# Covering FliJ's paired-helix face with a three-helix minibinder

## The covered surface

The surface to cover is a face where two helices of the target lie side by side, one near each end of the chain, with a short loop leading into the first. Its middle is greasy, with aromatic and branched side chains, and its rim is mostly positively charged. The target is the flagellar protein FliJ from Paenibacillaceae, possibly a single domain of it, and the binder is a 93-residue minibinder.

Target sequence: MAAFRYAYQSIVNLKQSETTQAEWGLSAALGQLKAEEMSLEELRSERRRWEEKLIRQGERGSTLDELQQIQHFIRHLDKTICLKEKKVQEAEKEVDQSRTILSERKVQEKIWMRSKEKAWQKFKSALLAGEQAELDEIAVQRHARMAQS

Starting binder sequence: SEEEIRILEREIASMEALLNILMQKRRGGDDDVSEALDEAAAVIDNESLVAALKKIMSDNDDDDEIEDLIQVVAEMLAALRDILEDFEEEADD

Computed backbone of the complex, before any changes:
């Protein structure tokens, strides 16, 4: 029984590998985004704690100097948060790009898998046609032997 | 879908550009498959296609002429165009 061999299996293999690489790329970009988001939330949580401290120190009658130091640190945190927000935006952009790449690789893989499926159907049809032709030839030979007798 | 059709049309255009390059090299009397693929890789922006073609040509013991490569590319192009018709039929329904 003849085995099916797809002439362009190397392209199918390459496209499947490219899809796998794109999946890893998206997974890495999502991990980085999550890390940046967690870091941003830590900074925002710290800023909230310092703002609560400012309120408590104001209610206790702390010196202006002490209140100004807390406010100065809050302004420093705001600058750090702004920079981290930009890092989150950059990570979000990388996720979007990785999703686009993966979508394209999946379509390319689909295209070549469809081509392989069509080649398989042609192979199967040719195999069946060849079997029918052998059966027809056997029938012709049997009729020729009977006619000679 | 429309996105799948756009991606497939891009692959077809890349294959057509490759075929044109190969036919020009054949016209100039150049018969080296490996050199033709290396030159095509410098012009078309599709390294994965060039790598796959190199593998296909090396896996066929009797395929070492530019005419054989042109035949492979033409057959692949025909296959992609057939699939494009399928995608367009699916989108029309």
């Amino acid at each position: 029984m003849a085995a099916f061999r797809y002439a362009y299996q190397s392209i199918v293999n390459l496209k499947q590998s490219e899809t796998t690489q794109a999946e890893w790329g998206l997974s890495a970009a999502l991990g980085q985004l999550k890390a940046e988001e967690m870091s941003l939330e830590e900074l925002r949580s710290e800023r909230r704690r310092w703002e609560e401290k400012l309120i408590r120190q104001g209610e206790r009658g702390s010196t202006l100097d002490e209140l100004q130091q807390i406010q100065h640190f809050i302004r420093h945190l705001d600058k750090t948060i702004c920079l981290k927000e930009k890092k989150v935006q950059e990570a979000e952009k990388e996720v979007d790009q990785s999703r686009t790449i993966l979508s394209e690789r999946k379509v390319q893989e689909k295209i070549w898998m469809r081509s392989k499926e069509k080649a398989w159907q042609k192979f199967k049809s040719a195999l069946l046609a060849g079997e029918q032709a052998e059966l027809d030839e056997i029938a012709v030979q049997r009729h020729a032997r009977m006619a000679q007798s | 879908s429309e996105e799948e059709i756009r991606i497939l049309e891009r692959e077809i255009a890349s294959m057509e550009a490759l075929l044109n390059i190969l036919m020009q090299k054949r016209r100039g009397g150049d018969d080296d498959v490996s050199e033709a693929l290396d030159e095509a890789a410098a012009v078309i922006d599709n390294e994965s296609l060039v790598a796959a073609l190199k593998k296909i040509m090396s896996d066929n013991d009797d395929d070492d002429e530019i005419e054989d490569l042109i035949q492979v590319v033409a057959e692949m192009l025909a296959a992609l165009r057939d699939i494009l018709e399928d995608f367009e039929e699916e989108a029309d329904d």

On the target, Tyr8, Ile11, Leu14, Val107, Ile111 and Trp112 form the greasy strip. Lys15, Lys110, Arg114, Lys118 and Lys122 supply positive charge, while Glu18 and Glu104 are acidic. Binder helix 1 runs along Glu104 to Ile111, helix 3 covers Ser10 to Glu18, and helix 4 spans Tyr8, Trp112 and the basic stretch to Lys118. Binder helix 2 faces away.

Everything below, structures and outcomes alike, is computed by a prediction model; no experiment has tested it. Each mutant is compared with the current lead, which at first is the starting design.

## Helices 3 and 4 near Tyr8 and Leu14

The first mutant combines serine 48 to alanine and alanine 52 to glycine on helix 3, aspartate 63 to proline in a loop, and valine 72 to isoleucine on helix 4. It underperforms the lead in silico by a wide margin, and the lead stays. Before, Ser48 touches the target's Leu14 and hydrogen-bonds to Lys15 and Glu18, Ala52 sits on Ile11 and Leu14, Val72 only grazes Tyr8, and Asp63 touches nothing. The mutant has no trustworthy placement, so its contacts cannot say which mutation hurts; proline's rigidity in the loop is one possible cause.

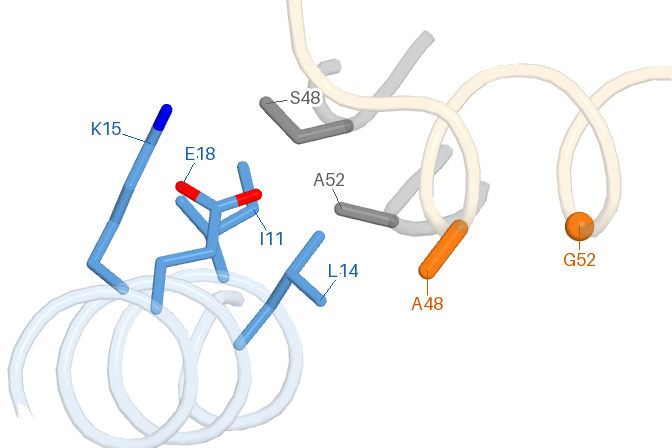
Serine 48 to alanine and alanine 52 to glycine, laid onto the earlier pose, with old side chains in gray, new ones in orange and the target's Ile11, Leu14, Lys15 and Glu18 in blue. Each close-up shows one of several predicted models, with close polar atoms joined by dashes; the description keeps to bonds found in a majority of the models.

The next mutant carries glutamate 4 to arginine on helix 1, with glutamate 75 to lysine and methionine 76 to phenylalanine on helix 4. It is predicted to weaken binding severely, so the lead is unchanged. Glu4 forms a salt bridge with the target's Lys110, Glu75 hydrogen-bonds to Tyr8, and Met76 fills the space between Tyr8, Ile11 and Trp112. No reliable pose replaces these contacts. Turning two acids into bases beside a largely basic surface probably contributes.

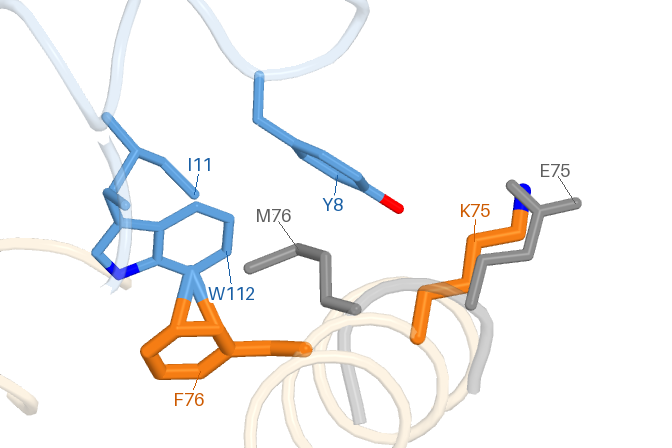
Methionine 76 to phenylalanine and glutamate 75 to lysine, near the target's Tyr8, Ile11 and Trp112.

## Helix 4 beside Arg114 and Lys118

Here lysine 55 on helix 3 becomes glutamine, while aspartate 86 to proline and phenylalanine 87 to valine alter helix 4. The mutant underperforms in silico, and the lead stands. Gln55 keeps the old contact with the target's Ser10. Pro86, however, loses Asp86's salt bridge to Lys118, and Val87 loses all that Phe87 touches: Lys110, Ile111 and Arg114. Binder Glu90 also drops its bridge to Arg114, and Ile56 leaves Ile11; a new backbone hydrogen bond from Asp82 to Lys118 does not make up for this. The likely reason is lost charge at 86 and lost bulk at 87, though the two are not separated.

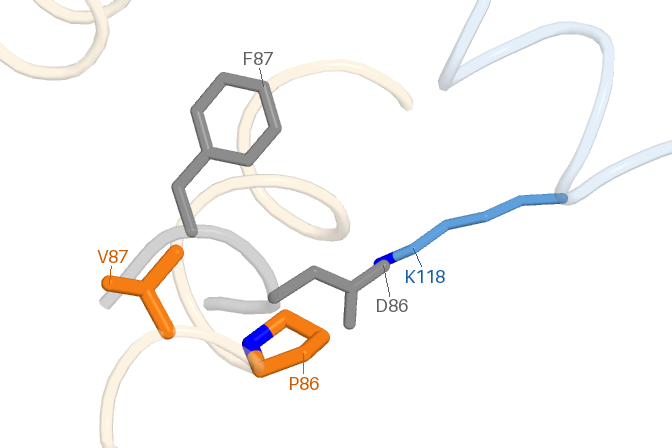
Phenylalanine 87 to valine and aspartate 86 to proline, with the old binder laid onto the new pose, near the target's Lys118.

Four mutations come next: arginine 10 to asparagine and methionine 15 to tyrosine on helix 1, and isoleucine 83 to tyrosine and glutamate 90 to glutamine on helix 4. This mutant falls far below the lead in silico and is dropped. In the lead, Arg10 pairs with the target's Glu104, Met15 just reaches Trp112, Ile83 lies against Arg114 and Ser115, and Glu90 pairs with Arg114. The model finds no dependable pose for the mutant. Tyrosine's extra bulk at 83 may be part of the trouble.

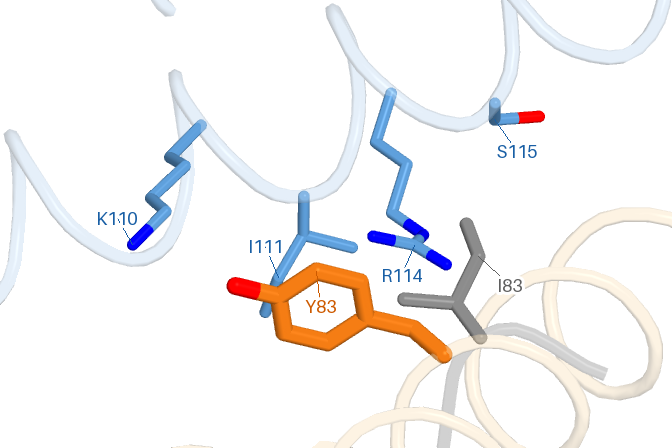
Isoleucine 83 to tyrosine, near the target's Lys110, Ile111, Arg114 and Ser115.

Another mutant joins serine 48 to alanine and aspartate 59 to arginine on helix 3 with alanine 79 to glutamine and isoleucine 83 to valine on helix 4. It outperforms the lead in silico, and all four mutations are carried forward. Ala48 keeps the target's Leu14 but gives up the hydrogen bonds to Lys15 and Glu18. Arg59, like Asp59, only skims Ser10. Gln79 gains most: where alanine hardly met Ser115, it hydrogen-bonds to Tyr6 and Ser115 and rests on Tyr8. Val83 keeps Arg114 and Ser115 and adds Ile111. Asp86 gains a bridge to Arg114 as Asp82 loses one to Lys118. Glutamine's longer, polar side chain plausibly helps, but the mutations are not tested singly.

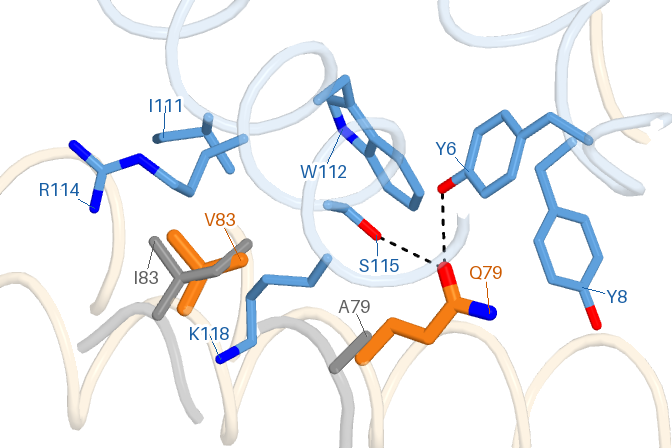
Isoleucine 83 to valine and alanine 79 to glutamine, among the target's Tyr6, Tyr8, Ile111, Trp112, Arg114, Ser115 and Lys118.

## From Tyr8 to the basic edge

This mutant has isoleucine 7 to valine on helix 1, and methionine 76 to asparagine and glutamine 79 to glutamate on helix 4. It is predicted to weaken binding, and the current lead remains. Val7 trades the target's Glu104 for Ile111 while holding Val107. Asn76 loses Ile11 but hydrogen-bonds to Ser115, and Glu79 leaves Tyr6, Tyr8 and Ser115 for Lys118 and Ala119. Salt bridges from binder Arg10 to Glu104 and Glu11 to Lys15 disappear, though Leu53 and Val72 gain contact with Tyr8. A polar asparagine among greasy neighbors may be one cost.

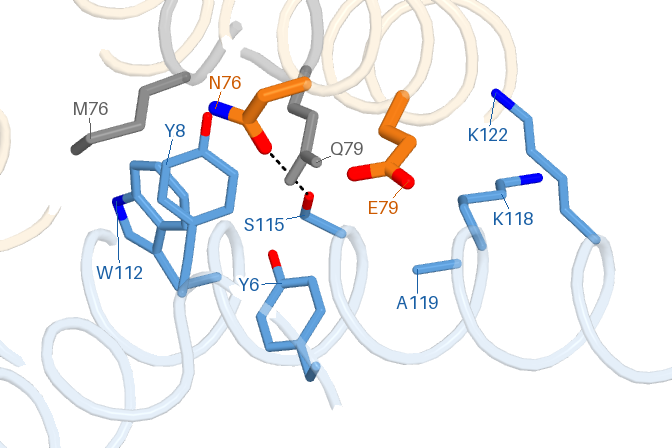
Glutamine 79 to glutamate and methionine 76 to asparagine, near the target's Tyr6, Tyr8, Trp112, Ser115, Lys118, Ala119 and Lys122.

Leucine 8 to tyrosine on helix 1, arginine 59 to glutamate on helix 3 and aspartate 86 to phenylalanine on helix 4 are then combined. The mutant underperforms in silico by a large margin, leaving the lead in place. Leu8 had covered the target's Ile111, and Asp86 had paired with Arg114 and Lys118. In the mutant the binder docks differently, and none of the three new side chains holds a lasting contact. Phenylalanine cannot replace aspartate's charge, which may matter here.

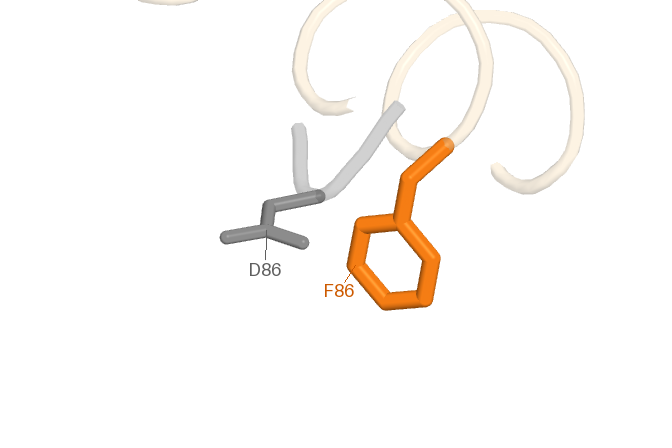
Aspartate 86 to phenylalanine, with the old binder laid onto the new pose and no target residue close enough to be drawn.

## Helix 1 along Lys110 and Lys15

A four-way mutant takes glutamate 4 to phenylalanine and glutamate 11 to alanine on helix 1, alanine 48 to tyrosine on helix 3, and aspartate 86 to tryptophan on helix 4. It is predicted to weaken binding drastically, and nothing is kept. The lead uses the three acids as salt-bridge partners for the target's Lys110, Lys15, Arg114 and Lys118, while Ala48 rests on Leu14. With no believable pose, the failure cannot be assigned, but removing three negative charges from a basic rim is a reasonable suspect.

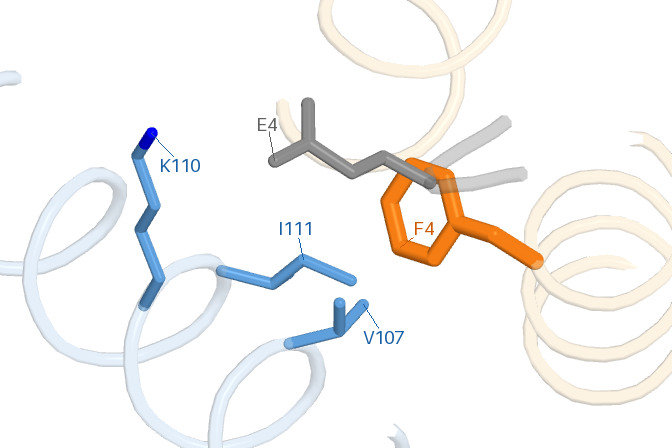
Glutamate 4 to phenylalanine, near the target's Val107, Lys110 and Ile111.

Glutamate 4 to lysine and glutamate 11 to aspartate on helix 1 now join alanine 52 to glutamate and arginine 59 to glutamine on helix 3. The mutant performs far worse in silico, and the lead holds. The binder shifts to another pose. Lys4 loses the target's Val107 and Lys110, Asp11 swaps its bridge to Lys15 for a place beside Glu104, and Gln59 touches nothing steadily. Glu52 does gain a hydrogen bond to Ser10 and still meets Ile11. Lysine facing lysine at position 4, and acid beside acid at 11, both look unfavorable.

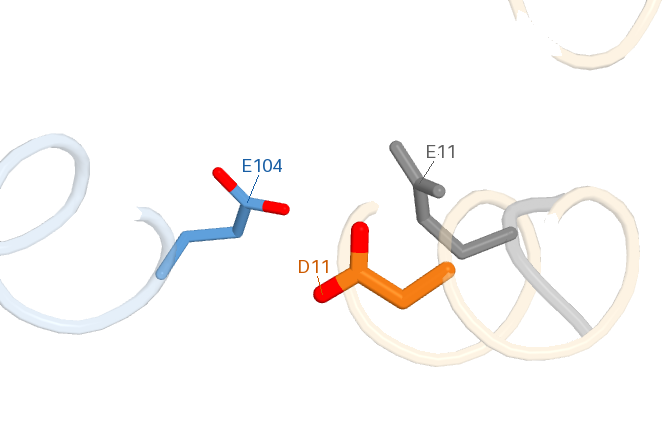
Glutamate 11 to aspartate, with the old binder laid onto the new pose, near the target's Glu104.

## The Ile111 and Trp112 strip

The next mutant pairs leucine 49 to isoleucine on helix 3 with three helix 4 mutations: glutamate 75 to valine, valine 83 to asparagine and aspartate 86 to isoleucine. It falls well short of the lead in silico. Leu49 had brushed the target's Ile11 and Leu14, Glu75 had bonded to Tyr8, Val83 had covered Ile111, Arg114 and Ser115, and Asp86 had held Arg114 and Lys118. No sound placement survives. Polarity is now reversed at 83 and 86, a plausible but unproven cause.

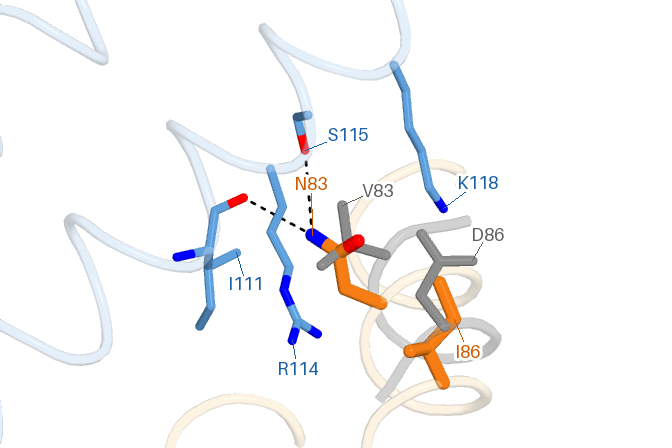
Valine 83 to asparagine and aspartate 86 to isoleucine, near the target's Ile111, Arg114, Ser115 and Lys118.

Valine 33 to alanine on helix 2, lysine 55 to arginine and isoleucine 56 to valine on helix 3, and phenylalanine 87 to leucine on helix 4 make up another mutant. Its computed result is far worse, so the lead stays. Val33 and Lys55 have no steady target contact beforehand; Ile56 lies on the target's Ile11, and Phe87 on Lys110 and Ile111. These are conservative swaps, and without a trusted pose the contacts do not explain so large a loss.

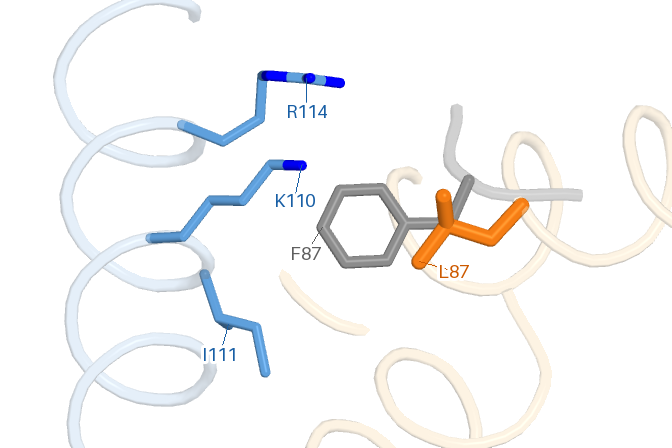
Phenylalanine 87 to leucine, laid onto the earlier pose, near the target's Lys110, Ile111 and Arg114.

Alanine 48 to glycine on helix 3 is combined with leucine 80 to proline and aspartate 82 to tryptophan on helix 4. The mutant badly underperforms in silico and is set aside. Ala48 had touched the target's Leu14, Leu80 had covered Trp112, and Asp82 had skirted Lys118 and Lys122. The pose is unreliable. Proline tends to break helices, which makes position 80 a likely, though not isolated, culprit.

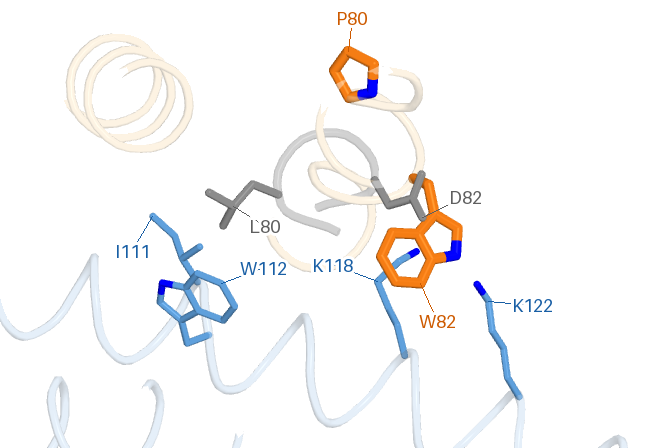
Aspartate 82 to tryptophan and leucine 80 to proline, laid onto the earlier pose, near the target's Ile111, Trp112, Lys118 and Lys122.

A related mutant has alanine 48 to histidine on helix 3, plus leucine 80 to glutamate and phenylalanine 87 to tyrosine on helix 4. It too is predicted to weaken binding greatly, and the lead is untouched. The same contacts with the target's Leu14 and Trp112 are at stake, along with Phe87's on Lys110 and Ile111, and again no firm pose emerges. A charged glutamate is probably a poor substitute for leucine against Trp112.

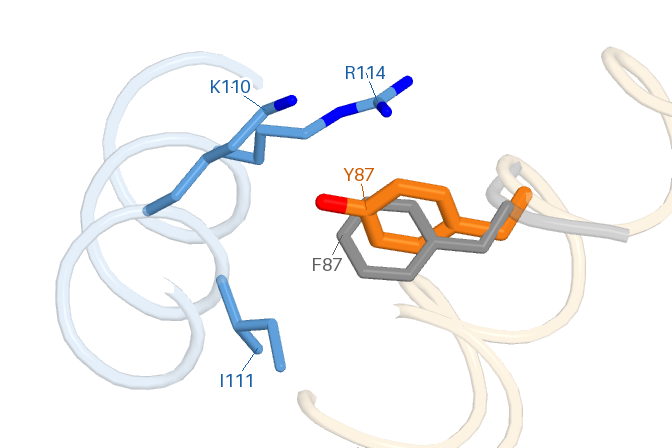
Phenylalanine 87 to tyrosine, near the target's Lys110, Ile111 and Arg114.

## Around Trp112 and Tyr8

Leucine 8 to isoleucine and arginine 10 to tryptophan on helix 1 are tested with methionine 76 to leucine and aspartate 82 to glutamate on helix 4. The mutant roughly matches the lead in silico, and the lead is retained. Ile8 still covers the target's Ile111, and Leu76 still meets Tyr8, Ile11 and Trp112. Trp10 gives up the bridge to Glu104, but Glu82 gains one to Lys122 and binder Met15 settles on Trp112. These gains may offset the loss.

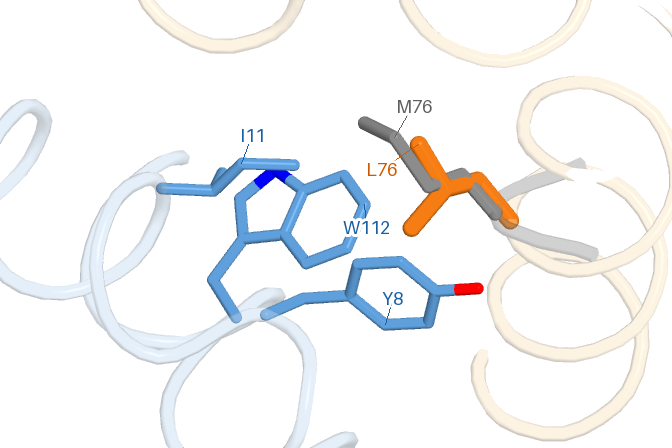
Methionine 76 to leucine, near the target's Tyr8, Ile11 and Trp112.

Alanine 52 to glycine and isoleucine 56 to alanine on helix 3 accompany methionine 76 to alanine on helix 4. This mutant outperforms the lead in silico, and its three mutations join the earlier four. Gly52 still only skims the target's Ile11 and Leu14, Ala56 gives up Ile11, and Ala76 loses Ile11 and Trp112 but keeps Tyr8 and adds a backbone hydrogen bond to it. Elsewhere, binder Glu11 and Met15 come to rest on Trp112 and Asn46 hydrogen-bonds to Lys15, while Glu75 loses its bond to Tyr8 and Val83 loses Ile111. Smaller side chains perhaps allow a closer fit.

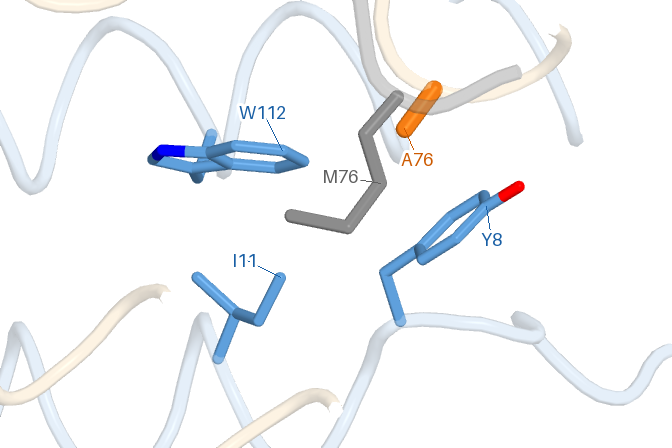
Methionine 76 to alanine, near the target's Tyr8, Ile11 and Trp112.

Methionine 15 to isoleucine on helix 1 goes with alanine 48 to valine and leucine 49 to phenylalanine on helix 3. The result is level with the lead in silico, and the lead is kept. Val48 adds the target's Glu18 to Leu14 and Lys15, and Phe49 retains Ile11 and Trp112. Ile15 meets Trp112 less fully, Glu11 leaves it, and Asn46 loses its bond to Lys15. Gains and losses seem to balance.

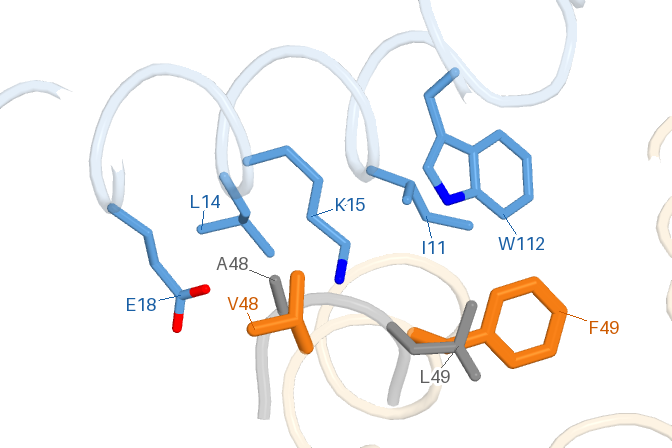
Alanine 48 to valine and leucine 49 to phenylalanine, near the target's Ile11, Leu14, Lys15, Glu18 and Trp112.

## Helix 1 and the Phe87 contact

Next come isoleucine 7 to aspartate on helix 1, glutamate 47 to asparagine on helix 3, and glutamate 75 to methionine and phenylalanine 87 to leucine on helix 4. The mutant is far weaker by prediction, and the lead survives. Asp7 keeps the target's Val107 but loses Glu104, and Leu87 keeps only Arg114, losing Lys110 and Ile111. Asn47 and Met75 touch what their predecessors did. Binder Glu4 gains a bridge to Arg114, yet Arg10 loses its bridge to Glu104. An acid at 7, near an acidic target residue and in a greasy spot, is a likely problem.

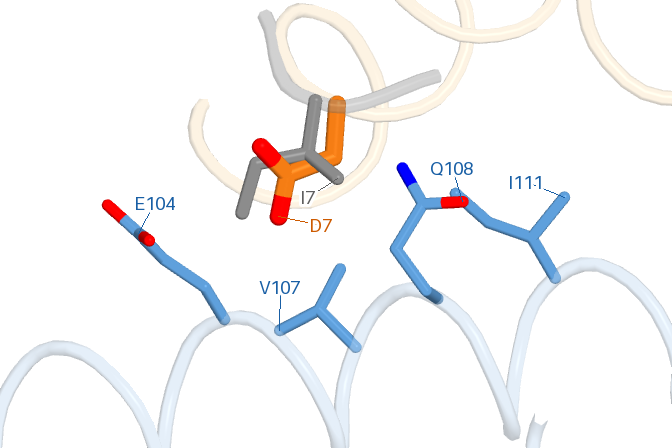
Isoleucine 7 to aspartate, near the target's Glu104, Val107, Gln108 and Ile111.

The last mutant carries glutamate 11 to asparagine on helix 1, with alanine 76 to leucine, aspartate 82 to serine and phenylalanine 87 to methionine on helix 4. It underperforms in silico by a wide margin. Asn11 exchanges the target's Lys15 and Trp112 for a hydrogen bond to Gln108. Leu76 regains Trp112 but loses the backbone bond to Tyr8, Ser82 replaces the bridge to Lys122 with a hydrogen bond to Lys118, and Met87 keeps only Arg114. Losing two acids that pair with lysines probably hurts.

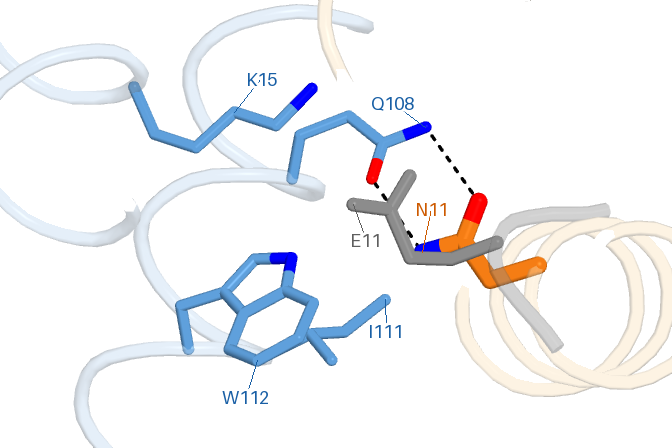
Glutamate 11 to asparagine, near the target's Lys15, Gln108, Ile111 and Trp112.

## The complete interface

The best design is therefore the lead with alanine 48, glycine 52, alanine 56, arginine 59, alanine 76, glutamine 79 and valine 83. It outperforms the starting design by a wide margin in silico, with a confidently predicted interface.

Final binder sequence: SEEEIRILEREIASMEALLNILMQKRRGGDDDVSEALDEAAAVIDNEALVAGLKKAMSRNDDDDEIEDLIQVVAEALAQLRDVLEDFEEEADD

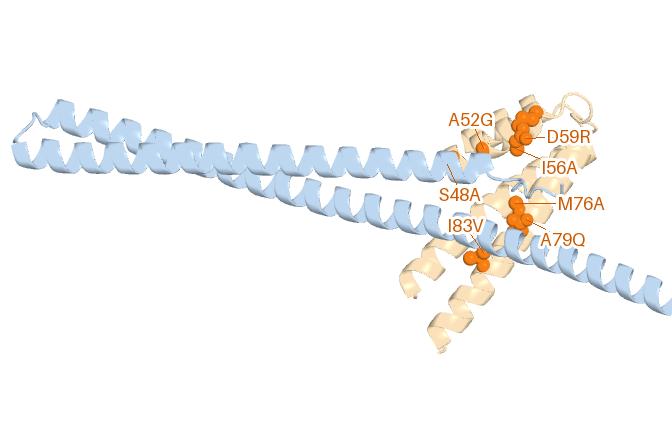
The whole final complex, with the target in pale blue, the binder in pale orange and the side chains that differ from the start as orange spheres.

## What this target wants from a binder

The predictions favor acids facing the basic rim: Glu4 for the target's Lys110, Glu11 for Lys15, and Asp86 for Lys118. Every mutant that replaces one of these does worse, though always alongside other mutations. Position 82 accepts glutamate as well as aspartate. Arg10's bridge to Glu104 looks less critical, since a mutant without it holds level.

Against the greasy strip, the predictions favor nonpolar side chains at 7, 8 and 80, and phenylalanine at 87, where valine, leucine, methionine and tyrosine all appear only in weaker mutants. Small residues look suitable at 48, 52, 56 and 76, although alanine 48 and glycine 52 also occur in a failed combination. Valine suits 83, and glutamine suits 79 better than glutamate appears to. Arginine 59 remains uncertain: it arrives in a better design, yet sits near the target's Arg5, a like charge.

What the predictions advise against is reversing charge at the rim, putting polar or charged groups against Trp112 and Ile111, and placing proline within helix 4. Because mutations were always combined, each of these lessons deserves a single-mutation test.